Biochemist: Which surface does this minibinder cover on its target, the SAF domain protein from Tissierellia?

The target sequence is: MLTMNGKLNELAEQGKYIKVAIVGAGKMGKGLINQMSRIKGMSPSLVVNRNIEKAVDAFLSAGIGQEDIVISNSLNKINYYLEKGKYIASEGYGHSNKG

The starting binder is: SPKIFHFAMVVTPETTPEALADVFYRAAVRALRGEPPRVVLIDVDDEDFDPDDFPGYAEAAGLTKERMSDESYDEVLENLPPEQAEYLLSQ

Structural biologist: It pairs a strand with target residues K19 to V23, lays a helix against target M4, K7 and L11, and brings acidic side chains up to target R50 and K54. Another binder helix lies by target Y93. All structures and binding effects here are predictions from scored models, not measurements.

Biochemist: The first variant makes the binder edits L32A and G56Y. What do the original residues touch?

Structural biologist: L32, in the first helix, rests on target E10 and L11, while G56, in the second, has no steady contact. Predicted binding is much stronger, and this becomes the baseline. A32 only grazes target L11, but Y56 lies against target G92 and Y93 and forms a backbone hydrogen bond with the latter. The ring plausibly covers vacant surface, though neither edit can be credited alone.

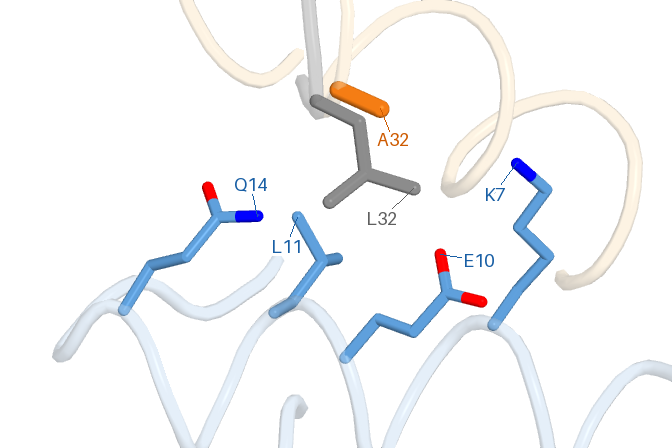
The L32A site near target K7, E10, L11 and Q14, with the old side chain gray, the new one orange and target residues blue. Only one of the repeated predictions is pictured each time, with dashes for its possible hydrogen bonds; the text counts only contacts that most of the models share.

Biochemist: What about enlarging that ring with Y56W?

Structural biologist: It replaces the tyrosine sitting on target G92 and Y93. The modelled interface deteriorates sharply. W56 touches target E91 and H95 instead, and the backbone bond is gone. The indole probably cannot fit where the smaller ring does.

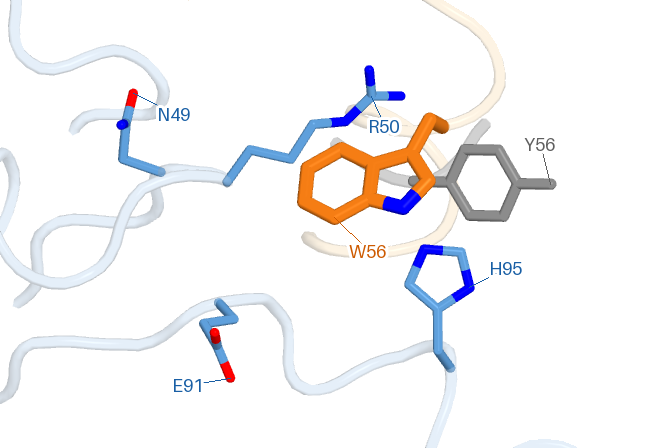
Y56W with target N49, R50, E91 and H95, the old binder overlaid on the new pose.

Biochemist: And L41A, in the pairing strand?

Structural biologist: L41 nestles against target V20 and M36, and its backbone bonds to target A21 and V23. The variant is far inferior by the score. No reliable bound arrangement emerges, so new contacts cannot be described. Alanine presumably leaves a hydrophobic space unfilled.

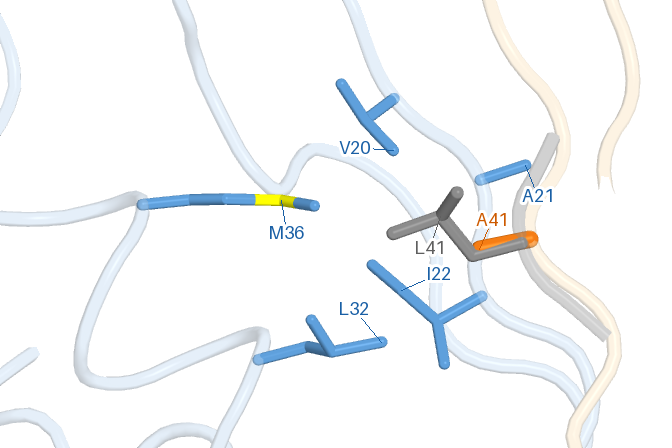
L41A with target V20, A21, I22, L32 and M36.

Biochemist: Suppose A27V is combined with L41R.

Structural biologist: A27, in the first helix, touches target I18, and L41 has the contacts just described. This is expected to be a much weaker binder, and its placement is uncertain. A charge among nonpolar side chains is a likely cost, although the valine could contribute.

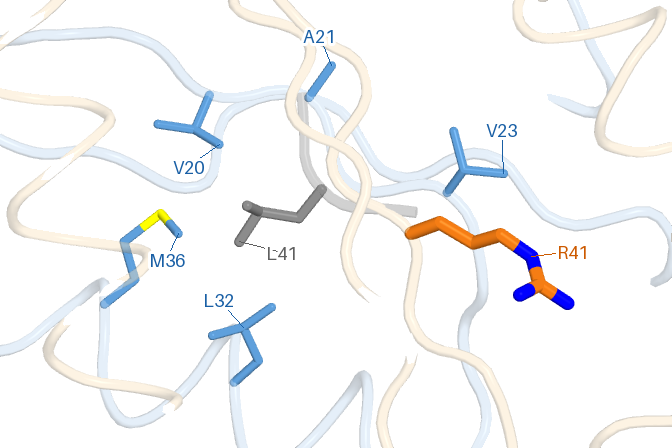
L41R with target V20, A21, V23, L32 and M36.

Biochemist: How does V39I fare, along the same strand?

Structural biologist: V39 contacts target I18 and V20, with backbone bonds to target K19 and A21. Predicted binding is essentially unchanged, so the baseline keeps valine. Isoleucine retains all those partners, suggesting that either branched side chain suits the site.

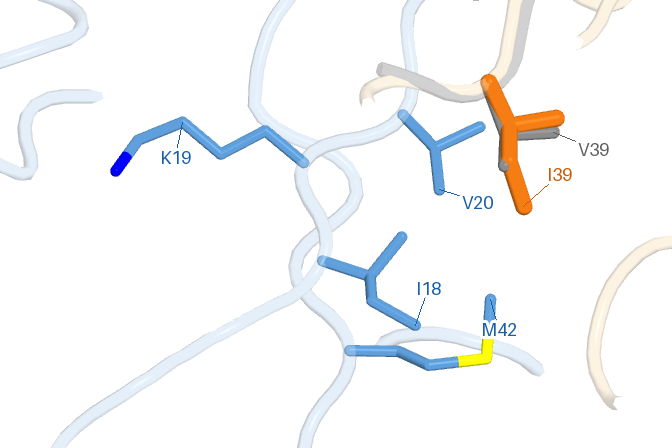
V39I with target I18, K19, V20 and M42.

Biochemist: What happens with D48E?

Structural biologist: This loop aspartate hydrogen-bonds to target N51 and forms a salt bridge with target K54. Predicted binding is greatly reduced. Glutamate keeps the bridge but loses the N51 bond, and binder D46 lets go of target G24 and N49. Charge alone seems insufficient, as the longer side chain may unsettle the loop.

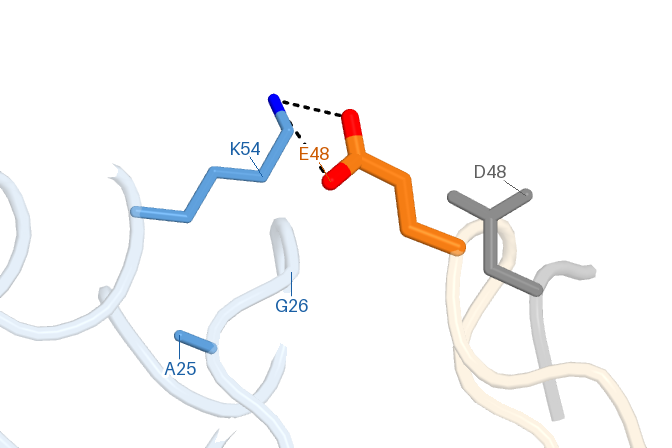
D48E with target A25, G26 and K54, the old binder overlaid on the new pose.

Biochemist: And its neighbour, with E47Q?

Structural biologist: E47 only brushes target K54. The modelled interface deteriorates markedly. Q47 has no steady contact, binder D46 loses hydrogen bonds to target A25 and N49, and binder D48 loses its bond to target N51. Removing negative charge near a lysine may matter, but so faint a contact hardly explains the size of the effect.

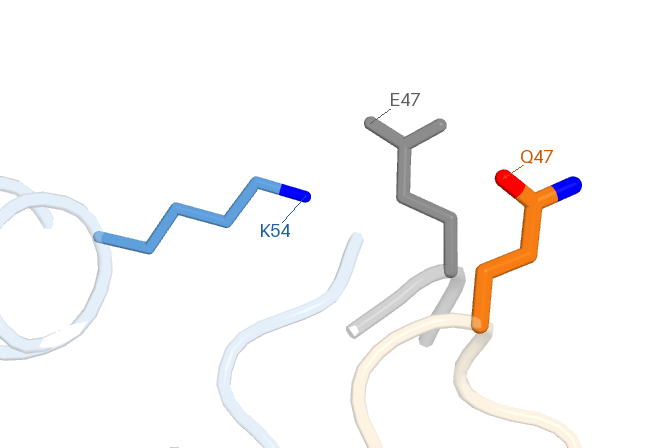
E47Q with target K54.

Biochemist: What do V40N and D43W do together?

Structural biologist: Both are in the pairing strand. V40 skims target A21 and V23. D43 pairs its backbone with target V23, touches target G24, and hydrogen-bonds to the backbone of target G26 and G29. Predicted binding is much weaker. The binder shifts, N40 grazes target V20 and A21, W43 merely leans on target V23, and binder L41 loses its hold on target V20 and A21. Tryptophan probably fits the glycine-rich loop poorly, though the asparagine may share responsibility.

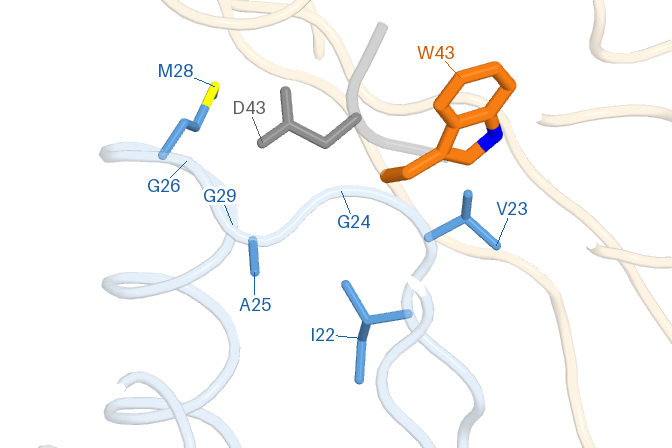
D43W with target V23, G24, A25, G26, M28 and G29.

Biochemist: How about A60G, in the second helix?

Structural biologist: The A60 methyl group meets target V48, G92 and Y93. By the score, the variant is plainly inferior. Glycine scarcely reaches target Y93, and binder Y56 stops packing against target G92 and Y93. Lost packing and a more flexible helix could both contribute.

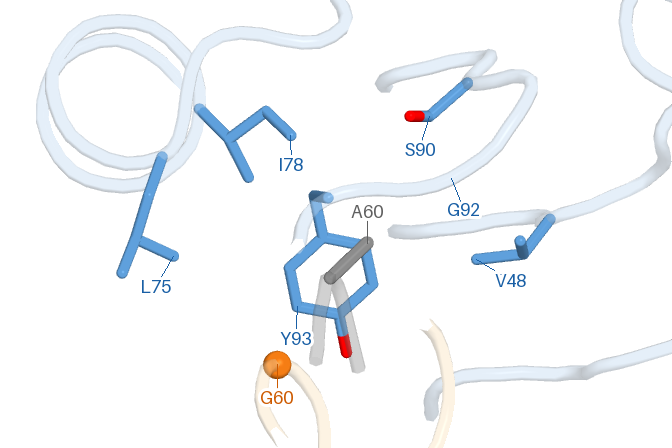
A60G with target V48, L75, I78, S90, G92 and Y93.

Biochemist: Back at position 43, what does D43E do?

Structural biologist: It lengthens the aspartate that bonds to target V23, G26 and G29. We would expect a far weaker binder. E43 makes only glancing contact with target V23, and binder D46 loses target G24, A25 and N49. As the charge is preserved, the loop appears to need aspartate's short reach, which also fits the tryptophan result.

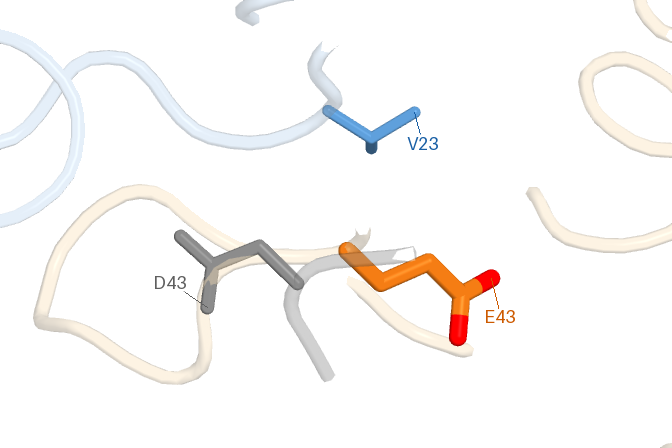
D43E with target V23, the old binder overlaid on the new pose.

Biochemist: What about L41K with E59H?

Structural biologist: L41 sits on target V20 and M36, and E59, in the second helix, on target Y93. Predicted binding is severely reduced, and the models offer no trustworthy complex. Like arginine, lysine would put a charge in a greasy site, but the histidine's part cannot be separated out.

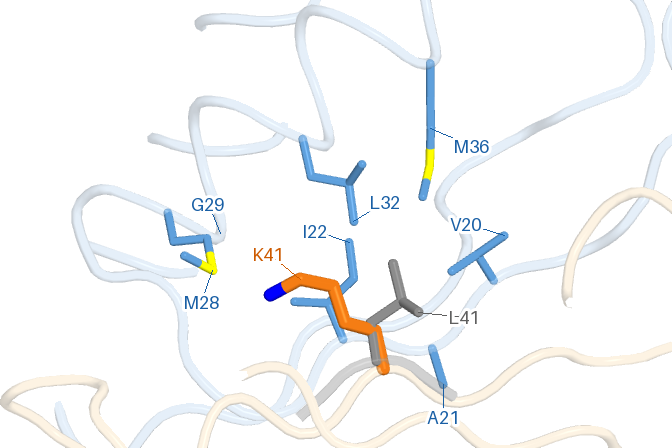
L41K with target V20, A21, I22, M28, L32 and M36.

Biochemist: And A28L with Y56V?

Structural biologist: A28, in the first helix, touches target K7, while Y56 covers target G92 and Y93. The pair is greatly inferior by the score. L28 reaches target L8 and I18 as well as K7, but binder F24 leaves target M4. V56 retains target Y93 packing while losing G92 and the backbone bond. Valine may be too small, leucine may crowd the helix, or both.

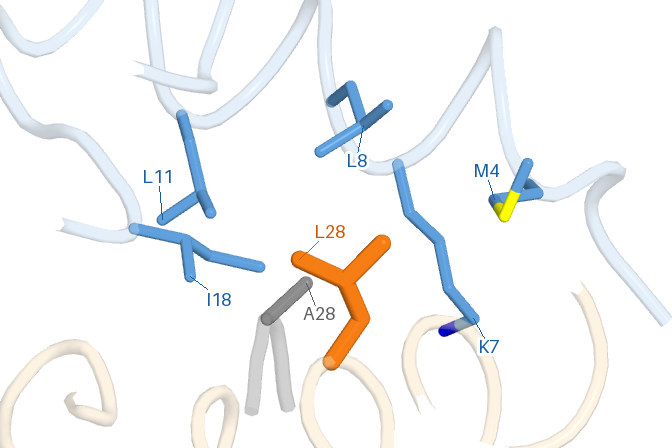
A28L with target M4, K7, L8, L11 and I18.

Biochemist: What does K3R do, near the binder's N-terminus?

Structural biologist: K3 is in a loop with no steady target contact. The modelled interface clearly improves, and the edit joins the baseline. R3 has no steady contact either. Elsewhere, binder P13, R38 and V40 gain target M28, N79 and A21 respectively, while binder D46 loses hydrogen bonds. These contacts offer no clear explanation.

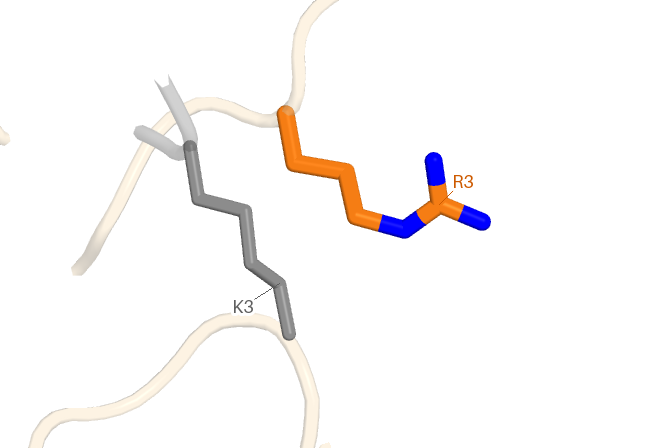
K3R with the old binder overlaid on the new pose and no target residue close enough to draw.

Biochemist: And Y87W, near the other end?

Structural biologist: Y87, in the fourth helix, has no lasting target contact. Predicted binding is about the same, and tyrosine stays. Tryptophan does not engage the target either, which probably explains the indifference.

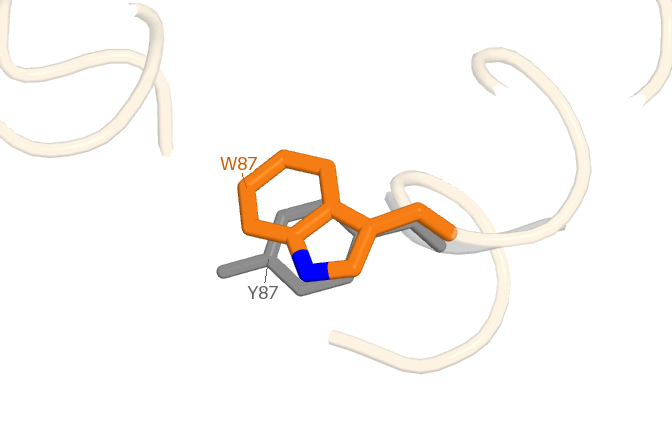
Y87W, with no target residue near enough to be shown.

Biochemist: What about P37V?

Structural biologist: P37 sits early in the pairing strand, just brushing target I18 and K19. Predicted binding is distinctly stronger, so valine enters the baseline. V37 now packs against target I18, as does binder F24. Valine generally suits strands better than proline, and probably helps enclose that hydrophobic side chain.

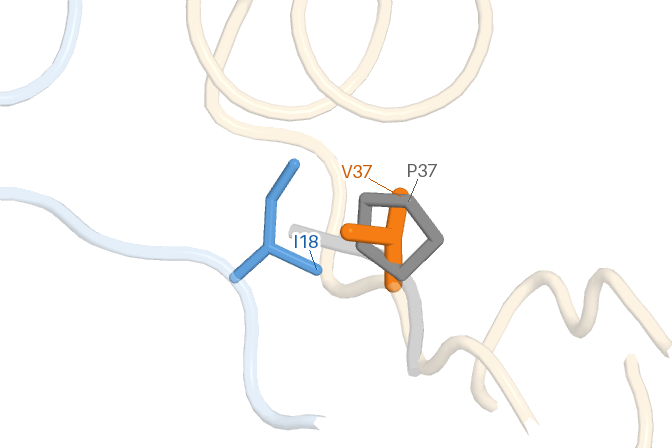
P37V with target I18.

Biochemist: How do V39I and L41I behave together?

Structural biologist: V39 lies on target I18 and V20, L41 on target V20 and M36, and both pair with the target backbone. The two designs are level by the score, so neither edit is kept. The isoleucines preserve these contacts and I41 adds target L32, while binder F24 loses target I18 and V20. Gains and losses may cancel, and position 41 apparently tolerates another large aliphatic residue.

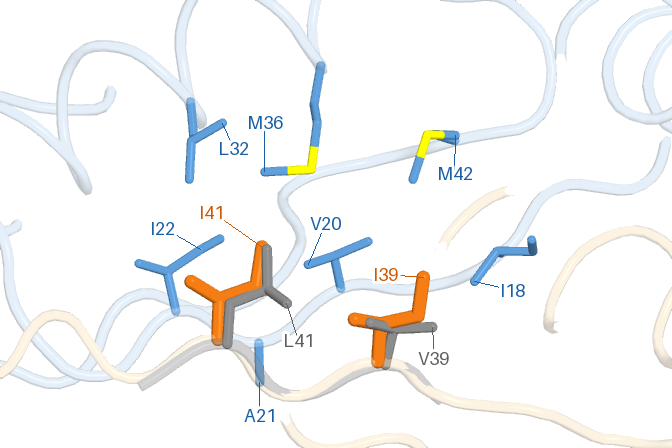
L41I and V39I with target I18, V20, A21, L32, M36 and M42.

Biochemist: Which design comes out best overall?

Structural biologist: The one carrying K3R, L32A, P37V and G56Y. Its interface is confidently modelled, and its predicted binding is much stronger than the starting binder's.

Its sequence is: SPRIFHFAMVVTPETTPEALADVFYRAAVRAARGEPVRVVLIDVDDEDFDPDDFPYYAEAAGLTKERMSDESYDEVLENLPPEQAEYLLSQ

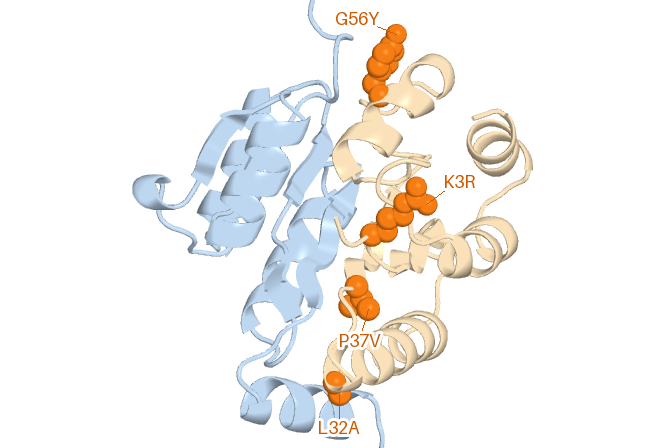
The whole final complex, with the target pale blue, the binder pale orange and side chains that differ from the start as orange spheres.

Biochemist: So what does this target want from a binder?

Structural biologist: The predictions favor a strand paired with target K19, A21 and V23, carrying valine at binder position 37, valine or isoleucine at 39, and leucine or isoleucine at 41. With binder F24, these cover the hydrophobic patch around target I18, V20 and M36. They also favor short aspartates at binder 43 and 48, an acid at 47 near target K54, and tyrosine at 56 with alanine at 60 by target G92 and Y93. Arginine at binder 3 is preferred for unclear reasons.

On the binder, they argue against alanine at 41, glutamate at 43 or 48, glutamine at 47, tryptophan at 56 and glycine at 60. A positive charge at 41, tryptophan at 43 and valine at 56 also look unfavorable, though each appears only alongside another edit.